The target was large ribosomal subunit protein uL18 from the Patescibacteria group.

Target sequence: MIHQVTIKQRRSKRVARIRAALVGSVRRPRLAIFRSHRSLYGQLIDDEKQITIGSVKTGGTNTASGSALGTSIIDLCRKKKIKQLIFDRGGYKYHGVIKQVADTVREGGIIV

Starting antibody Fv, with each chain numbered sequentially: VH: EVTLKESGPALVKPTQTLTLTCTFSGFSLATDNGSVGWIRQPPGKALEWLANILFTNLKFYNPSLKNRLTISKDTSKNQVVLTMTNMDPVDTATYYCARAWSGYFDVWGQGTMVTVSS VL: DIQMTQSPSSLSASVGDRVTITCLASEDIGKRLAWYQQKPGKAPKLLIYAADKLQSGVPSRFSGSGSGTDYTLTISSLQPEDFATYYCQQYTWFSSTFGGGTKVEIK

This is the structural model for those sequences.
Amino acid sequence: MIHQVTIKQRRSKRVARIRAALVGSVRRPRLAIFRSHRSLYGQLIDDEKQITIGSVKTGGTNTASGSALGTSIIDLCRKKKIKQLIFDRGGYKYHGVIKQVADTVREGGIIV
Amino acid sequence: EVTLKESGPALVKPTQTLTLTCTFSGFSLATDNGSVGWIRQPPGKALEWLANILFTNLKFYNPSLKNRLTISKDTSKNQVVLTMTNMDPVDTATYYCARAWSGYFDVWGQGTMVTVSS
Amino acid sequence: DIQMTQSPSSLSASVGDRVTITCLASEDIGKRLAWYQQKPGKAPKLLIYAADKLQSGVPSRFSGSGSGTDYTLTISSLQPEDFATYYCQQYTWFSSTFGGGTKVEIK
């Protein structure tokens, strides 16, 4: 029996389409968000040079973890003198924890 | 209804430390996204931003004053405290606290005048 | 450190006039620009945020425009209650900066 395209395959197609529209640079890196079962991850990516400028992780996947990740992203941006980001929600819906990350980063004065 | 009110001494001597308290109601830094900031205005002069404290407890200071300023919050009391060391007569100003969103100030306290003189 | 140059420093105008106030930022601030009105002895009042968004309760004769480094506050038809000092504020980075102010006086 041929099965449906998996949830992972559909998200991978959404991520590919998003990636094609979003190109990070050193002055405006792409903030890529990934959520596992237990953790939130954020990467600042310079797509033009194909490097990761930096990465952050927090334990947990609730709203408080979203705020903690956002705080770590603000700190990383301060250290690297990054004033603006391209937000890449990684195929996740823009609500809940993913929205809290973006909202926290904006409160730190970073253009998202 | 959101309100903020500044409290502290009206007169401070040179070299002393100023402590100002902002007491607010109608919002909470424990449950709301946002921040509280401090702005001052010398008589007849422009507004000058001093510091912000975010709901995450991140703190941002005017770089020209950063060595003299400390901002903190007590979310259980709905209070934000600003401390400014080594006061000088040029620091004579009205001091405001205000609620901020992403850095702009939508609700301001009435201000408190602080005079620095011998 | 972002510097804000506000002009003019003062102006005289009559009721009904169109008034324009400008702010120039030393670098691109991405529309993170607010405008405030302040009357003597009073705290500032927010008029405009995000360069062009009108704060609730502010009359529609106030408008903001601009992008990049150049921003403008316009009062389309000046009213008696609009004689005040106006300030712009950038809020893009970890440090906020106000313009020097524009005093709008009756002619």

All structures and outcomes below were predicted by computation, and none was confirmed by experiment.

## VH F60L

VH F60L replaced a CDR-H2 phenylalanine that rested against target R78 and G108. Predicted affinity fell, and the starting design remained the template. The variant could not be placed reliably, but leucine probably covered this patch less well than a flat ring.

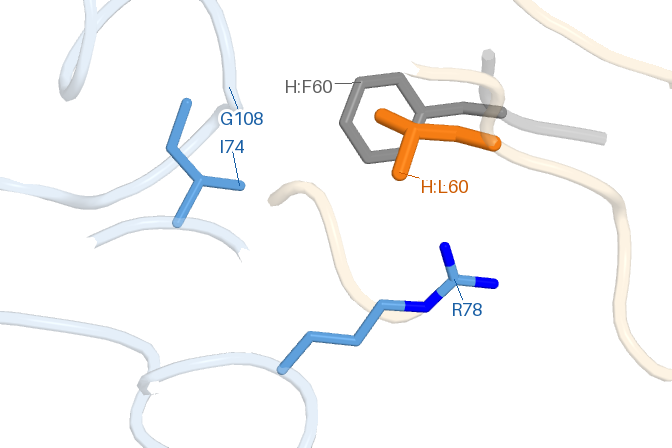
VH F60L near target I74, R78 and G108, with the old side chain gray, the new one orange and target residues blue. These views use one predicted model apiece and draw its polar contacts as dashes; the text follows the consensus of the predictions, so the two can differ.

## VH L54H + VL E27D

This variant changed VH L54, which lay against target E107, and shortened VL E27, which formed a salt bridge with target K83. The result was a predicted loss. With no dependable structure and neither mutation tested alone, the cause remained open.

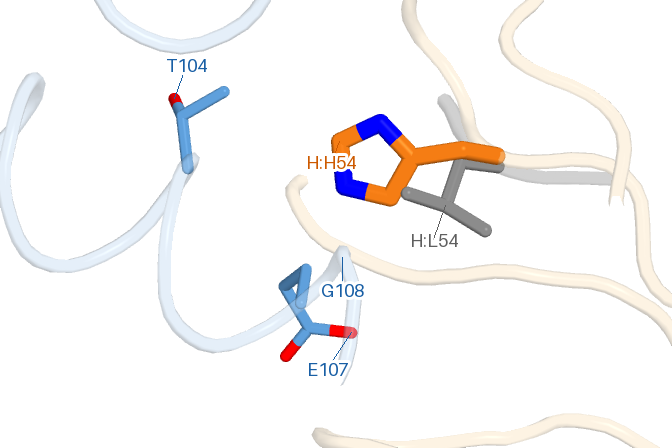
VH L54H beside target T104, E107 and G108.

## VH N33S + VH L58I

VH N33 hydrogen-bonded to target Q100, while VH L58 sat on a helix at target T71 and I74. With serine and isoleucine in their places, predicted affinity decreased. The new contacts were uncertain, and either mutation could have been responsible.

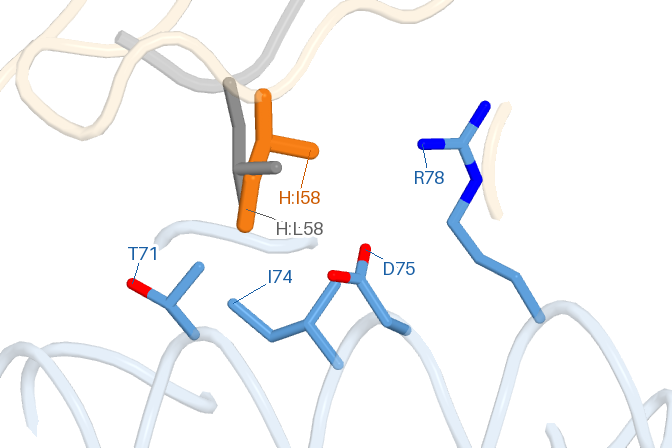
VH L58I beside target T71, I74, D75 and R78.

## VH N33S

VH N33S alone shortened the CDR-H1 side chain bonded to target Q100. It too was expected to hurt, so the preceding loss need not have involved VH L58I. No reliable binding geometry emerged, but serine may have been too short to keep the hydrogen bond.

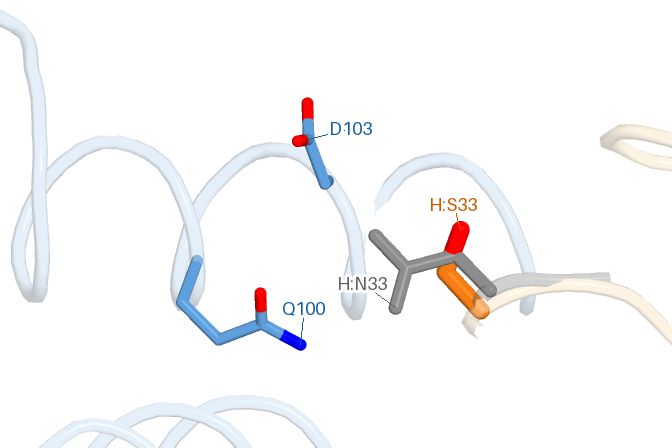
VH N33S near target Q100 and D103.

## VH L54W

VH L54W put a bulky indole where leucine had met target E107. The mutation was predicted to diminish binding. Its contacts could not be assigned, though this result and the earlier histidine variant were both consistent with a site suited to a compact aliphatic group.

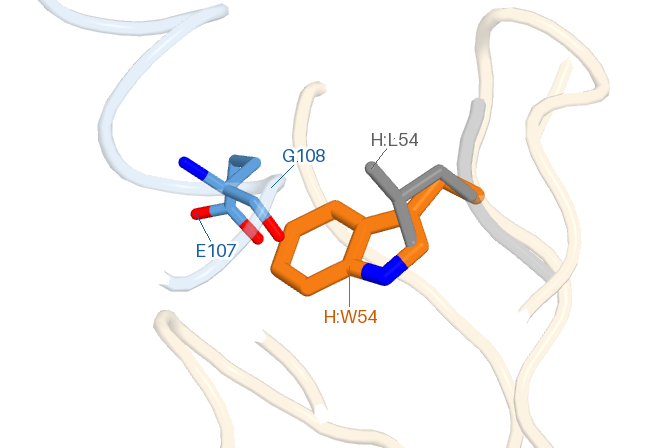
VH L54W, overlaid on the template's pose, with target E107 and G108.

## VL W93G

VL W93G removed a CDR-L3 side chain that leaned on target K81 and K83. Predicted affinity rose sharply, and the variant became the template.

The glycine formed a backbone-to-backbone hydrogen bond with target G109. Elsewhere, VL F94 gained contact with target C77, and VH K59 made a backbone hydrogen bond to target R78. Less bulk and more backbone freedom probably let the loop settle closer, which outweighed the tryptophan's own contacts.

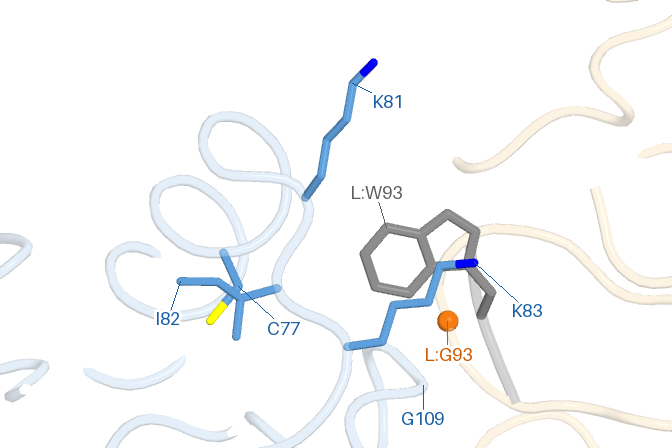
VL W93G among target C77, K81, I82, K83 and G109.

## VL E27Y

VL E27Y exchanged the glutamate paired with target K83 for a neutral aromatic residue. Predicted affinity decreased. Tyrosine still hydrogen-bonded to the lysine, but that bond apparently did not make up for the attraction between opposite charges.

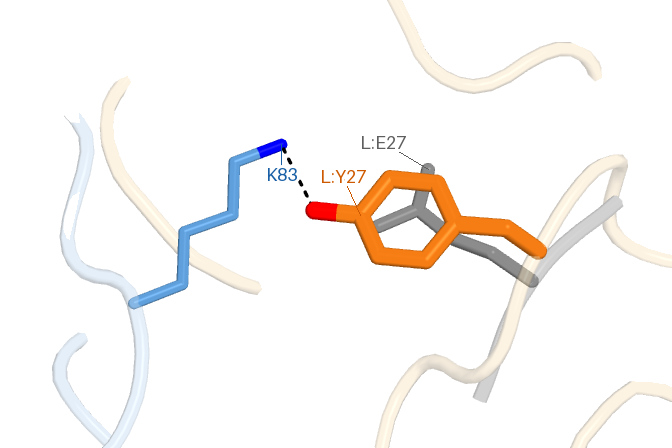
VL E27Y beside target K83.

## VL G30Y

VL G30Y added a large side chain in CDR-L1, where glycine had only grazed target I111. It brought a predicted gain and was carried into the template. The tyrosine lay against target Q84 and I111 and hydrogen-bonded to target R27. It likely helped by covering loop surface that glycine had left unused.

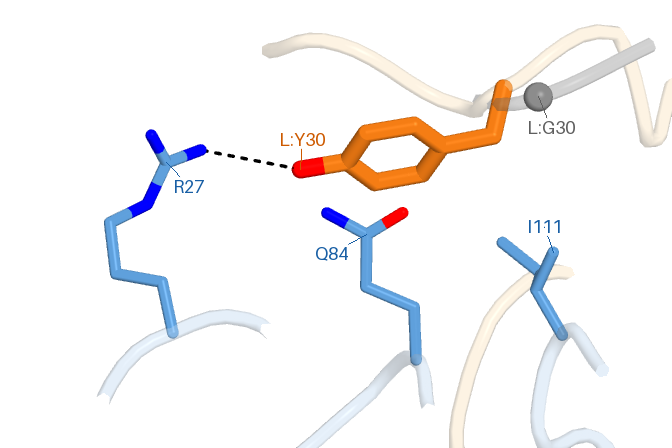
VL G30Y with target R27, Q84 and I111.

## VH S102E + VL T92F

VH S102, in CDR-H3, hydrogen-bonded to the main chain of target R106 and made a backbone hydrogen bond to target E107. VL T92 merely brushed target G109 and I111. Changing them to glutamate and phenylalanine was predicted to boost binding greatly, and both mutations joined the template.

VL F92 spread across target K83, Q84 and I111, while VH E102 lay along target R106 and kept the backbone bond to E107. VL F94 also reached target K83, whose salt bridge with VL E27 was lost. Fuller packing and an acidic group near arginine were both plausible contributors, but their effects were not separated.

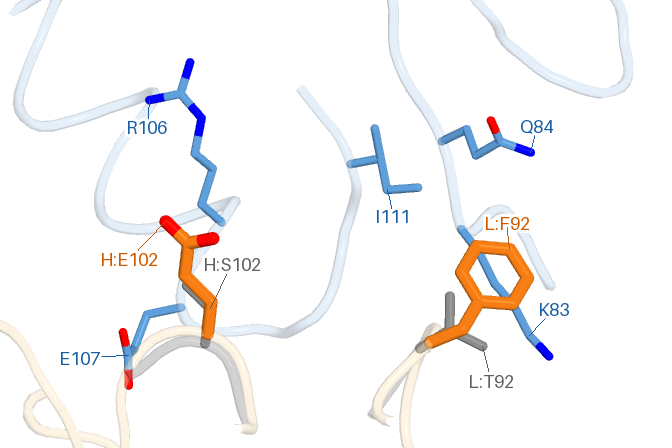
VH S102E + VL T92F with target K83, Q84, R106, E107 and I111.

## VL F92W

VL F92W enlarged the ring that covered target K83, Q84 and I111. Predicted affinity fell steeply, so phenylalanine stayed. Tryptophan touched the same residues, VH T56 met target T71, and VL Y30 recovered a hydrogen bond to target R27 that the template no longer had. These contacts did not explain the loss, although the larger ring may have fitted with strain.

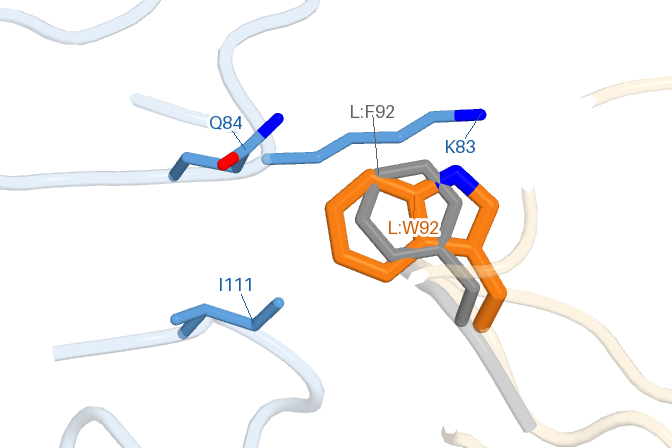
VL F92W against target K83, Q84 and I111.

## VL F92M + VL G93R

This variant altered both the ring on target K83, Q84 and I111 and the glycine bonded to target G109. A large predicted loss followed, with no trustworthy model of the complex. Arginine may have restored the crowding suspected with VL W93, and flexible methionine may have been a poor substitute for the ring. Neither was examined alone.

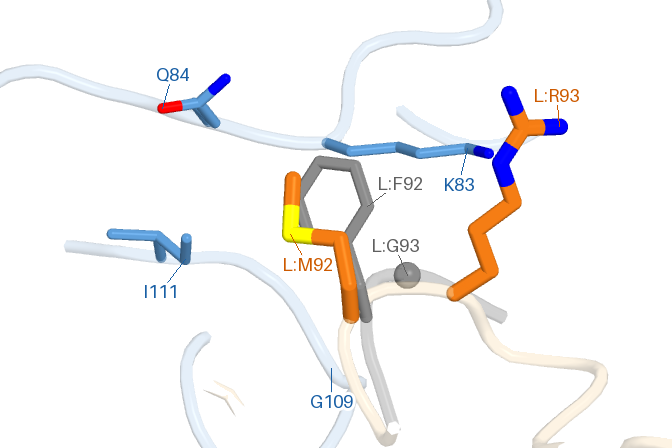
VL F92M + VL G93R, overlaid on the template's pose, with target K83, Q84, G109 and I111.

## VL R32Y

VL R32Y replaced a flexible, positively charged side chain that rested on target I111. Predicted affinity decreased markedly. Tyrosine kept that contact, and VH T56 gained one with target T71, so the contacts offered no clear cause. Loss of charge or the stiffness of the ring could have mattered.

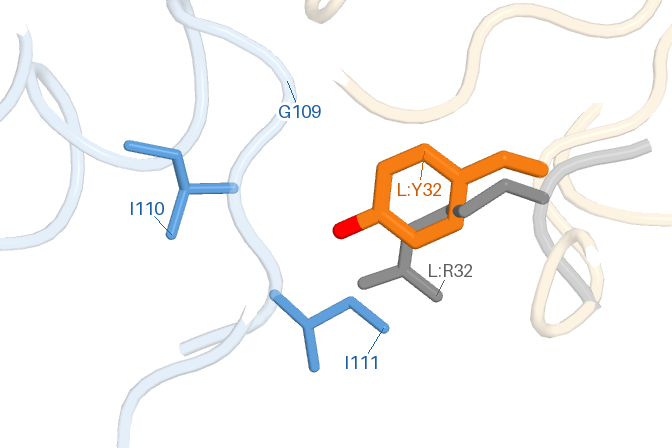
VL R32Y near target G109, I110 and I111.

## VH F55K

VH F55K substituted lysine for the ring lying on a helix at target T104 and E107. The mutation was expected to hurt. Lysine left both partners and only skimmed target S67 and Q100, while VH T56 picked up target T71. No salt bridge formed with target E107, so the variant seemed to give up aromatic packing for little return.

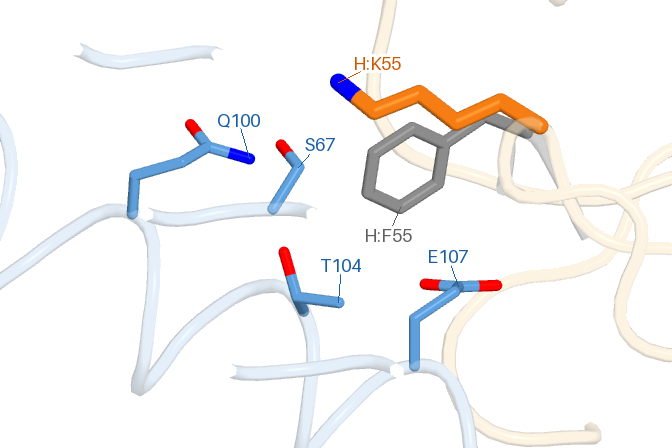
VH F55K with target S67, Q100, T104 and E107.

## VL R32K

VL R32K swapped the arginine on target I111 for another basic residue. Predicted affinity was essentially unchanged, and the template retained arginine. Lysine made the same contact, as tyrosine had, which suggested that positive charge or flexibility mattered more here than simply touching the isoleucine.

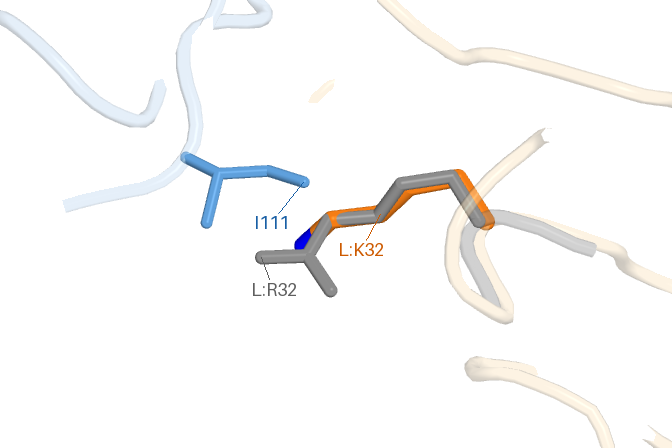
VL R32K beside target I111.

## VH A100Y

VH A100Y enlarged a CDR-H3 alanine that had only marginal contact with target E107. Predicted affinity fell. Tyrosine pressed against that glutamate and hydrogen-bonded to its backbone, but bonds disappeared between VH N33 and target Q100, VH S35 and target E107, and VL G93 and target G109. VH E102 also came close to the like charge of target E107. The added bulk probably shifted the interface, costing more elsewhere than it gained locally.

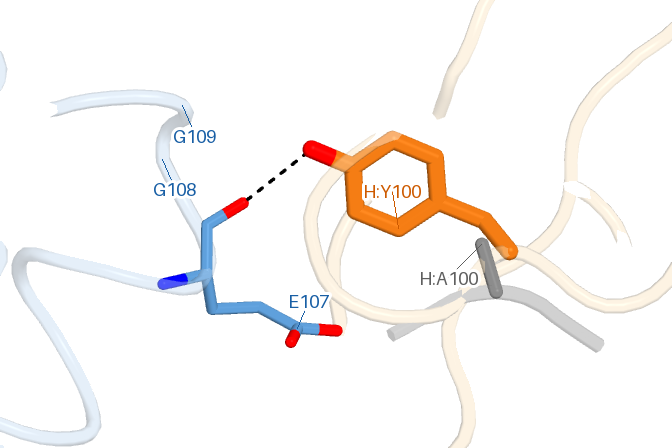
VH A100Y near target E107, G108 and G109.

## The final design and the target's preferences

The best design carried VH S102E + VL G30Y + VL T92F + VL W93G, for a large predicted gain over the start.

Final sequence: VH: EVTLKESGPALVKPTQTLTLTCTFSGFSLATDNGSVGWIRQPPGKALEWLANILFTNLKFYNPSLKNRLTISKDTSKNQVVLTMTNMDPVDTATYYCARAWEGYFDVWGQGTMVTVSS VL: DIQMTQSPSSLSASVGDRVTITCLASEDIYKRLAWYQQKPGKAPKLLIYAADKLQSGVPSRFSGSGSGTDYTLTISSLQPEDFATYYCQQYFGFSSTFGGGTKVEIK

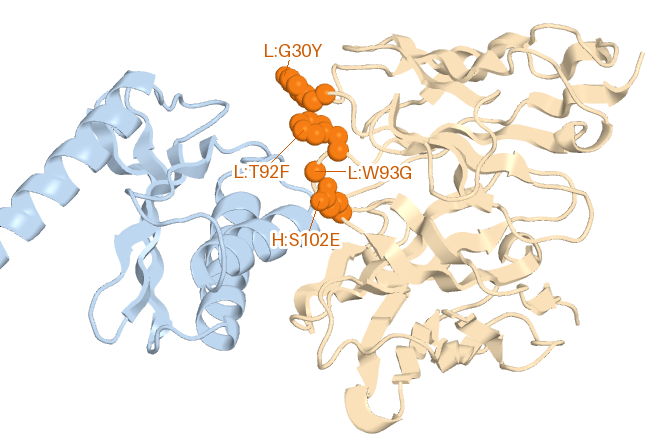
The final complex, with the target pale blue, the binder pale orange and side chains that differ from the start as orange spheres.

On the target's helices, the predictions favored asparagine at VH 33 to reach target Q100, leucine at VH 54 against target E107, and phenylalanines at VH 55 and VH 60 to cover target T104, E107, R78 and G108. VH L58 lay on target T71 and I74, though its importance was not tested separately.

On the target's loops, they favored glycine at VL 93, with its backbone bonded to target G109, tyrosine at VL 30 over target Q84 and I111, and arginine or lysine at VL 32. Phenylalanine at VL 92 and glutamate at VH 102 were favored as a pair. VL F94 made broad contact but was never varied.

The predictions argued against tryptophan at VH 54, VL 92 or VL 93, tyrosine at VL 27, VL 32 or VH 100, serine at VH 33, and giving up either CDR-H2 phenylalanine. Overall, they favored rings where target surface lay open, and small residues where bulk appeared to disturb backbone hydrogen bonds.